Nanobody design against small ubiquitin-related modifier

An aspartate sits on a helix of small ubiquitin-related modifier (SUMO), offering a negative charge and a backbone open to hydrogen bonding. The site runs from that helix to a neighbouring strand, and the binder is a 125-residue nanobody. All structures and binding outcomes here are computed, with nothing measured at the bench.

Target: MADEKKGSESEHINLKVLGQDNAVVQFKIKRHTPLRKLMNAYCDRAGLSMQVVRFRFDGQPINENDTPTTLDMEEGDTIEVYQQQTGGF

Starting binder: QVQLVESGGGSVQAGGSLRLSCVASGDISSIREVGWFRQAPGKEREGVAALFRRDDISYYADSVKGRFTVSLDNAKNTVYLQMNSLKPEDTALYYCAARRLRGPFGLSPETADYWGQGTQVTVSA

The two are predicted to dock like this:
Amino acid sequence: MADEKKGSESEHINLKVLGQDNAVVQFKIKRHTPLRKLMNAYCDRAGLSMQVVRFRFDGQPINENDTPTTLDMEEGDTIEVYQQQTGGF
Amino acid sequence: QVQLVESGGGSVQAGGSLRLSCVASGDISSIREVGWFRQAPGKEREGVAALFRRDDISYYADSVKGRFTVSLDNAKNTVYLQMNSLKPEDTALYYCAARRLRGPFGLSPETADYWGQGTQVTVSA
Repeated sequence: MADEKKGSESEHINLKVLGQDNAVVQFKIKRHTPLRKLMNAYCDRAGLSMQVVRFRFDGQPINENDTPTTLDMEEGDTIEVYQQQTGGF
Repeated sequence: QVQLVESGGGSVQAGGSLRLSCVASGDISSIREVGWFRQAPGKEREGVAALFRRDDISYYADSVKGRFTVSLDNAKNTVYLQMNSLKPEDTALYYCAARRLRGPFGLSPETADYWGQGTQVTVSA
């Protein structure tokens, strides 16, 4: 069956979030949704604080206003979660 | 209080489809997350899919990705689980669950505030 959702024209996109424990969670969000909202949802699900983790795509930090569209993400792309090292005072 | 009532379970052959419904009633304005769990005989209850109501963000267990879709009809206060390309290993008792806004933890058997009664899905080879 042809999947009507596999093209770049789909309103929603499926993304994977890879934690440091190698667990992968698949999310479905709209392509224009700020990724900060996905990051908040992940942390809420995982029992983590946004203050202690960071999210990266292609090795680069995800900014609060980035969206799947602005980062040119493709179906099935992976966001990586890292423990943030707390800095100095 | 919130009541959750599931429907739509049944028997289907492998490759078939079913749509489960979960109708919510009562004080639903504070529900943050609604989702589906399943429990097969001899196995632990596992999360299948869930949806954050305000942000239209959903997430799925790896075992059902690409085959199942969770969605919300706000007008009917109903959450659906569309199950396509069903496999015998999808056979289980399926539960709707919801949680209110509470701390940083997501929806799990331990954090759910409300549960439905469950609806049986049986997929034959």

Numbering is sequential along each chain and follows no antibody scheme. Each candidate changes the binder and is compared with the baseline, the best design so far.

At the start, the binder's CDR2 loop lies between the target's strand and helix, with Ile57 against target Phe27, Ile29, Lys37, Leu38 and Ala41. Binder Ser58 and Tyr60 pair backbones with target Lys28 and Gln26. Binder Arg32 (CDR1) and Arg99 (CDR3) form salt bridges with the aspartate, Asp44.

The first candidate carries D55E, D56A and P104F. In CDR2, Asp55 forms a salt bridge with target Lys37 and Asp56 hydrogen-bonds to target His12, while Pro104 in CDR3 skims the end of the target's helix. The set appears to impair predicted binding. No reliable complex emerges, so the new contacts are unknown. Alanine cannot make the side-chain hydrogen bonds of aspartate, which may contribute.

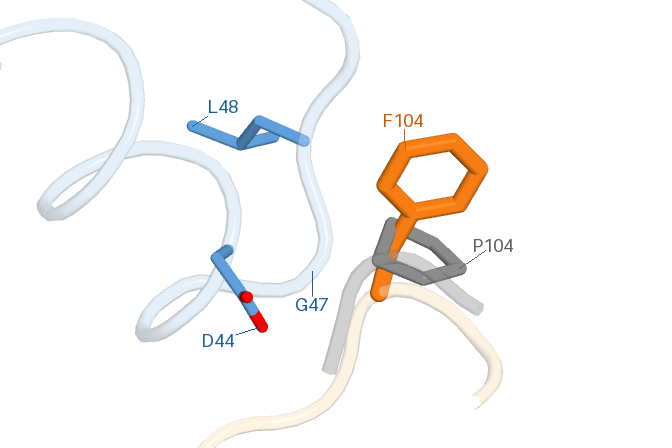
P104F near target Asp44, Gly47 and Leu48, with the old side chain gray, the new one orange and target residues blue. These views use one predicted model apiece and draw its polar contacts as dashes; only those that persist from model to model count as bonds in the text.

Next come R32Y, F52L and F105N. Arg32 pairs with target Asp44, Phe52 (CDR2) rests on target Ala41 and Asp44, and Phe105 (CDR3) lies against target Gly47. Against the baseline, this candidate likely wins on predicted binding by a wide margin, and all three changes carry forward. Tyr32 only grazes Asp44, Leu52 keeps Ala41, and Asn105 bonds backbone to backbone with Asp44. Binder Arg102 takes over the Asp44 salt bridge from Arg99, and binder Thr69 reaches target Lys28. CDR3 may sit better against the helix, though no single change can be credited.

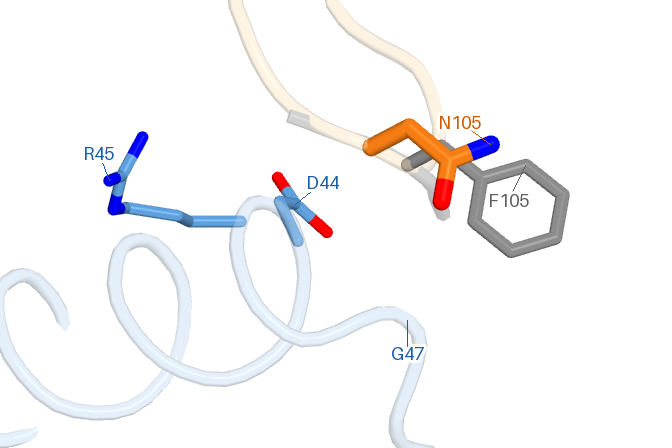
F105N beside target Asp44, Arg45 and Gly47.

D55E, S58Y and G106N alter the salt bridge to target Lys37, the strand pairing with target Lys28, and a CDR3 glycine whose backbone bonds to target Asp44. With these in place, the binder is predicted to underperform the baseline badly. Glu55 and Tyr58 keep the old interactions, but Asn106 loses its backbone bond, and the Asp44 bonds from binder Arg102 and Asn105 go too. A side chain at 106 probably disturbs the loop's close approach.

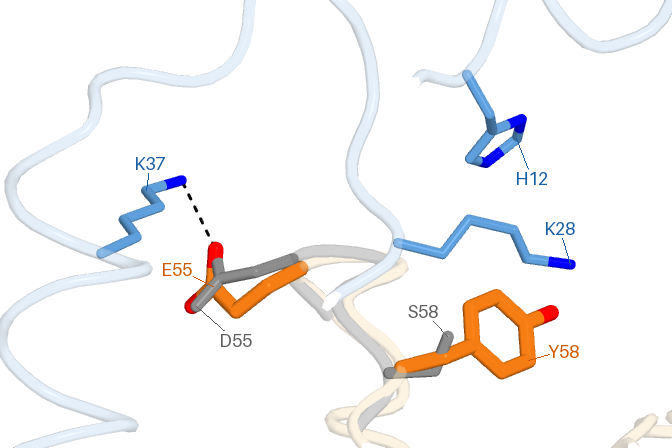
S58Y and D55E with target His12, Lys28 and Lys37.

Another candidate combines Y32D, S58D and Y59K. Tyr32 brushes target Asp44, Ser58 pairs with target Lys28, and Tyr59 (CDR2) lies on target Phe27 and Arg45. In this variant, the modelled interaction is greatly weakened, and the binder finds no dependable placement. Like charges could be responsible, with Asp32 near Asp44 and Lys59 near Arg45.

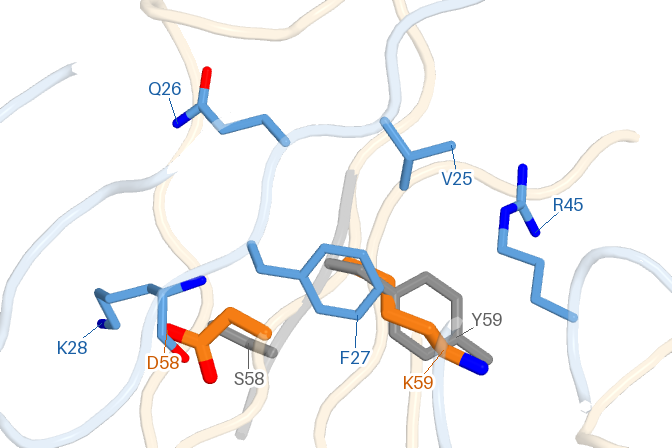
Y59K and S58D near target Phe27, Lys28 and Arg45, overlaid on the earlier pose.

D56G, S58T and N105W follow. Asp56 touches target His12 and Lys30, while Ser58 and Asn105 make backbone bonds to target Lys28 and Asp44. The computed verdict is sharply reduced binding. The docking is too uncertain to read, but losing the aspartate or adding tryptophan's bulk could unsettle either end of the interface.

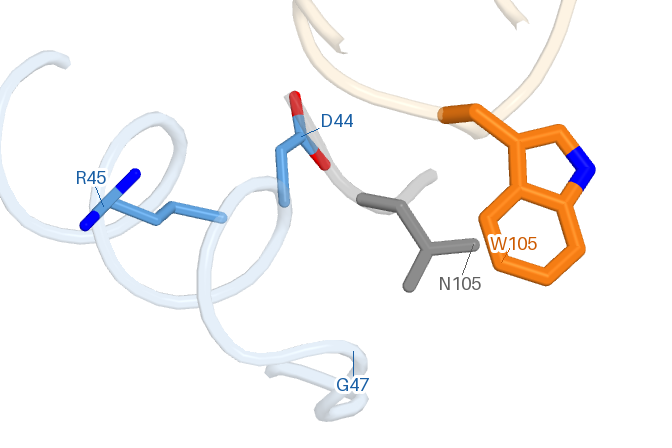
N105W near target Asp44, Arg45 and Gly47, overlaid on the earlier pose.

Y32S, D55L and D56G replace the tyrosine bordering target Asp44 and the aspartates facing target Lys37, His12 and Lys30. Should they be adopted, the target is expected to be held far more weakly. No trustworthy arrangement is found. Removing both acids plausibly leaves this basic patch without partners.

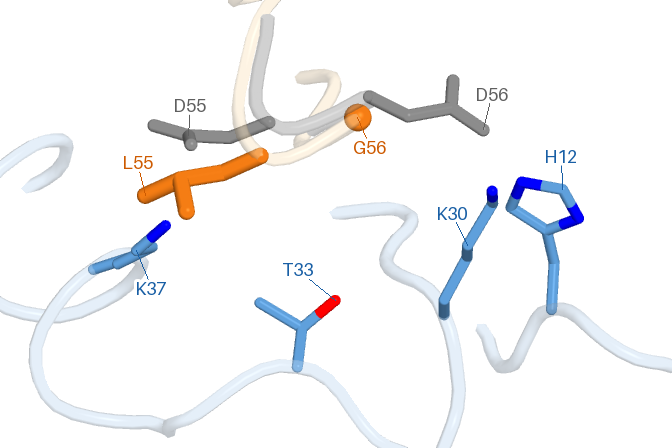
D55L and D56G near target His12, Lys30 and Lys37, overlaid on the earlier pose.

The next changes are D55S, S58P and N105D, at residues that bond to target Lys37, Lys28 and Asp44, respectively. They appear to impair predicted binding severely, leaving the complex undefined. Proline lacks the backbone NH used in strand pairing, serine cannot form a salt bridge, and Asp105 may repel Asp44.

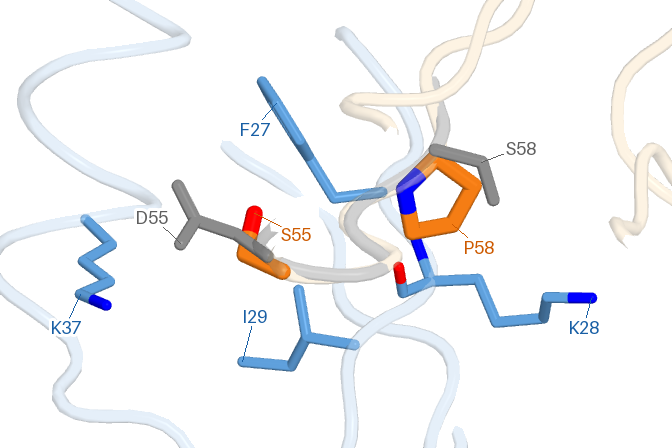
D55S and S58P near target Lys28 and Lys37, overlaid on the earlier pose.

D55E, D56Y and Y59Q all fall in CDR2, where the aspartates meet target Lys37, His12 and Lys30, and Tyr59 covers target Phe27 and Arg45. Against the baseline, they likely lose heavily on predicted binding. There is no settled structure to inspect. Glu55 has already kept its salt bridge once, so suspicion leans toward the other changes.

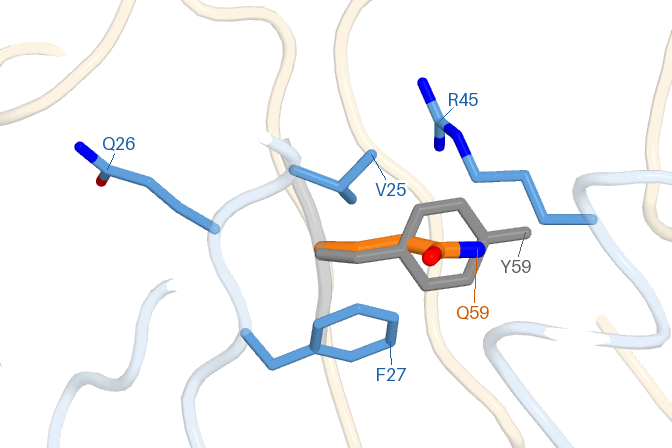
Y59Q with target Val25, Phe27 and Arg45.

L52V, D55Y and G106W change the leucine on target Ala41, the partner of target Lys37 and the glycine bonded to target Asp44. With them in place, the modelled binder falls far short of the baseline and has no consistent seat on the target. Tryptophan may not fit where glycine meets the helix, and Tyr55 gives up a charge.

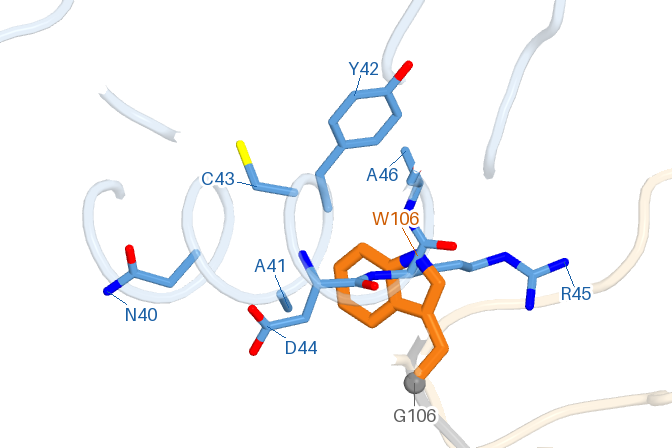
G106W near target Asn40 through Ala46, overlaid on the earlier pose.

Y59R, N105S and G106Y involve the ring on target Phe27 and Arg45 and the CDR3 residues whose backbones hold target Asp44. In this variant, the predicted interaction is much weakened, and the geometry is unresolved. Arg59 would face another arginine, and Tyr106 could crowd the helix.

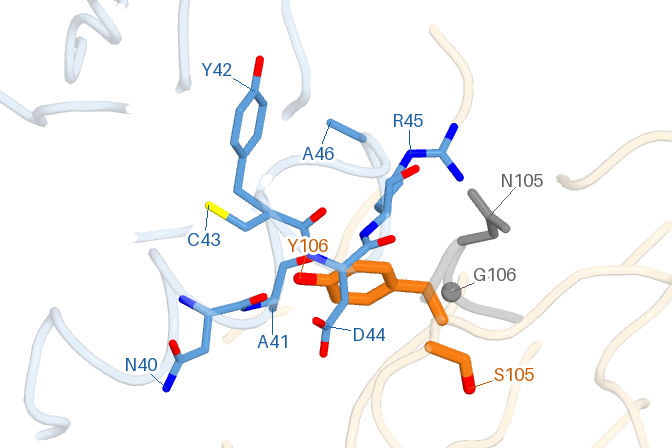
G106Y and N105S near target Asp44 and Arg45, overlaid on the earlier pose.

R54D, R102S and N105F come next. Arg54 (CDR2) has no lasting target contact, Arg102 touches target Asn40 and pairs with Asp44, and Asn105 bonds to the Asp44 backbone. The computed verdict is greatly reduced binding. Asp54 stays unengaged, and Phe105 keeps the backbone bond while touching target Gly47. Ser102 hardly reaches Asp44, so the missing salt bridge is a likely cost, and binder Thr69 also leaves target Lys28.

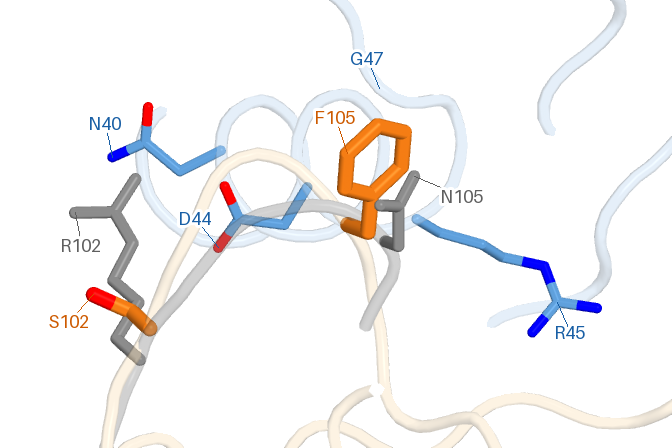
N105F and R102S with target Asn40, Asp44 and Gly47.

D56Y, S58N and Y59Q alter the CDR2 contacts with target His12 and Lys30, Lys28, and Phe27 and Arg45, respectively. Should they be adopted, the predicted hold on the target becomes far weaker, with no credible docking. D56Y and Y59Q have now fared poorly together twice, perhaps because an acid and an aromatic surface are both lost.

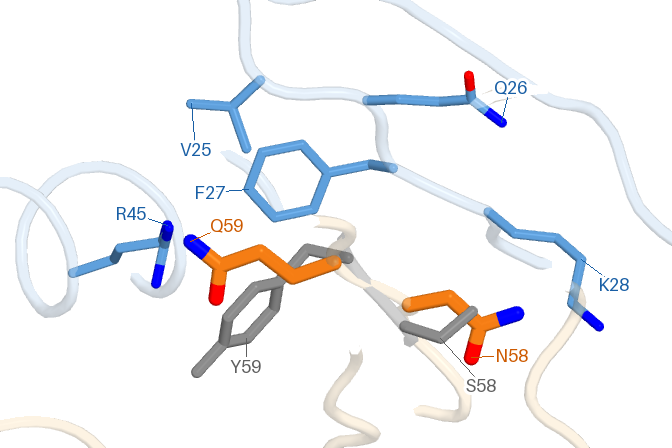
Y59Q and S58N near target Phe27, Lys28 and Arg45, overlaid on the earlier pose.

Another candidate carries I57P, S58T and R102S. Ile57 nestles among target Phe27, Ile29, Thr33 and Lys37, Ser58 pairs with target Lys28, and Arg102 bridges to target Asp44. The set appears to impair modelled binding strongly, and the binder's position is uncertain. Proline probably fills the hydrophobic groove poorly and distorts the strand.

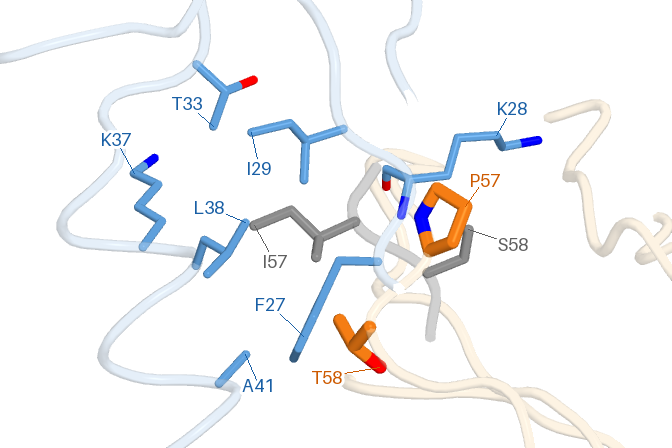
I57P and S58T near target Phe27, Ile29 and Lys37, overlaid on the earlier pose.

L52Y, R53V and P104G follow. Leu52 rests on target Ala41, Arg53 (CDR2) makes no regular target contact, and Pro104 grazes target Asp44. Against the baseline, this candidate likely wins on predicted binding, and its changes carry forward. Tyr52 lies against Ala41 and Asp44, hydrogen-bonding to Asp44 and to the backbone of target Ala41 and Arg45. Val53 and Gly104 add no firm contact. Binder Arg99 retakes the salt bridge from Arg102 and Ile57 reaches target Leu38, although binder Glu33 now sits near the like-charged Asp44. A ring with a hydroxyl plausibly suits this partly polar surface, but its effect is not isolated.

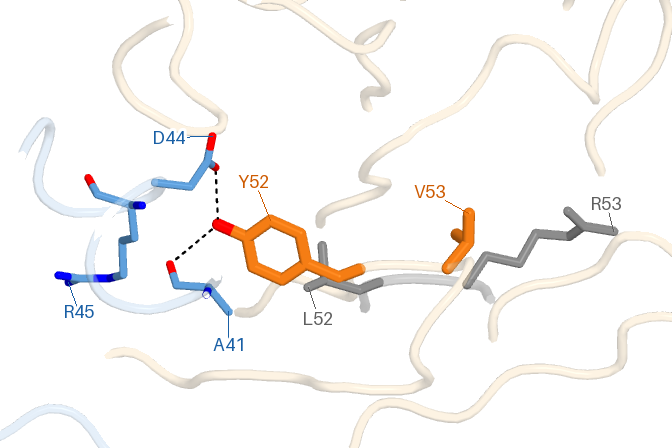
L52Y and R53V with target Ala41, Asp44 and Arg45.

I57M, Y59D and R99K replace the isoleucine in the target's groove, the tyrosine on target Phe27 and Arg45, and the arginine paired with target Asp44. With these in place, the binder is predicted to underperform the baseline by a wide margin. Binder Asp59 and Glu33 gain salt bridges to Arg45, but Met57 loses target Ala41, Lys99 disengages, and binder Tyr52 loses its hydrogen bonds to Ala41 and Asp44. The new charge pairs seem not to repay those losses.

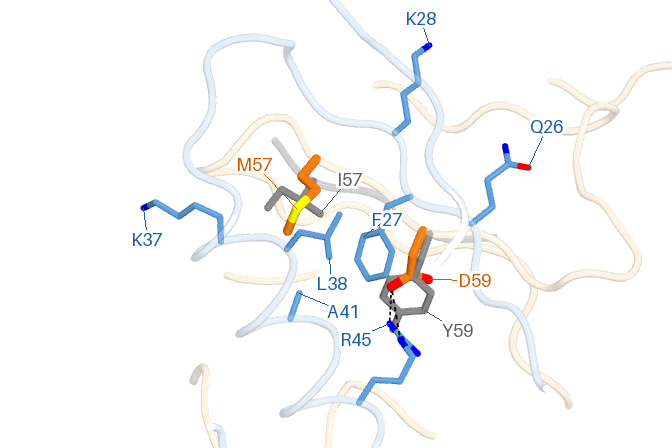
I57M and Y59D with target Phe27, Leu38, Ala41 and Arg45.

S58G, R99K and G104P change the serine paired with target Lys28, the arginine bridging to target Asp44 and the glycine skirting it. In this variant, the computed interaction is weakened. Gly58 keeps the strand pairing and Pro104 remains peripheral, but Lys99 again lets go. Binder Tyr52 and Val70 also lose hydrogen bonds to target Ala41 and Lys28, respectively. Lysine may lack the reach and bonding geometry of arginine here.

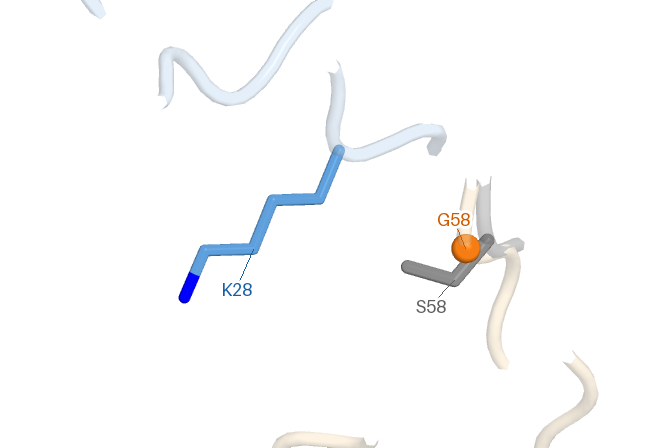
S58G beside target Lys28.

The best design overall comes from the L52Y, R53V and P104G candidate and differs from the start by R32Y, F52Y, R53V, P104G and F105N. It is predicted to bind far better than the start, with a confidently modelled interface.

Final binder: QVQLVESGGGSVQAGGSLRLSCVASGDISSIYEVGWFRQAPGKEREGVAALYVRDDISYYADSVKGRFTVSLDNAKNTVYLQMNSLKPEDTALYYCAARRLRGGNGLSPETADYWGQGTQVTVSA

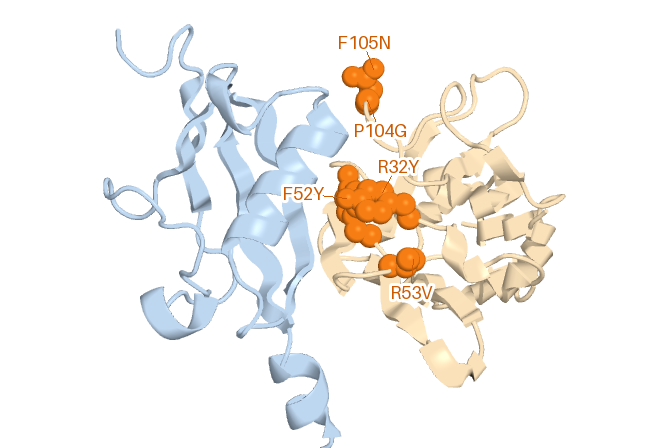
The final complex, with the target pale blue, the binder pale orange and side chains that differ from the start as orange spheres.

The predictions favor a binder that holds the target's strand and helix together, though grouped changes make each preference an inference. Along the strand, they favor backbone pairing from binder positions 58 and 60, a branched hydrophobic Ile57 in the groove, and aromatic Tyr59 over target Phe27 and Arg45. Binder Asp55 and Asp56 suit target Lys37 and His12. Around target Asp44, the favored arrangement is an arginine from 99 or 102, a tyrosine at 52 that both makes close contact and hydrogen-bonds, and a glycine at 106 that lets the backbone approach. The predictions count against side chains at 106, proline at 57 or 58, charge at 59, lysine at 99, and loss of the acids at 55 and 56.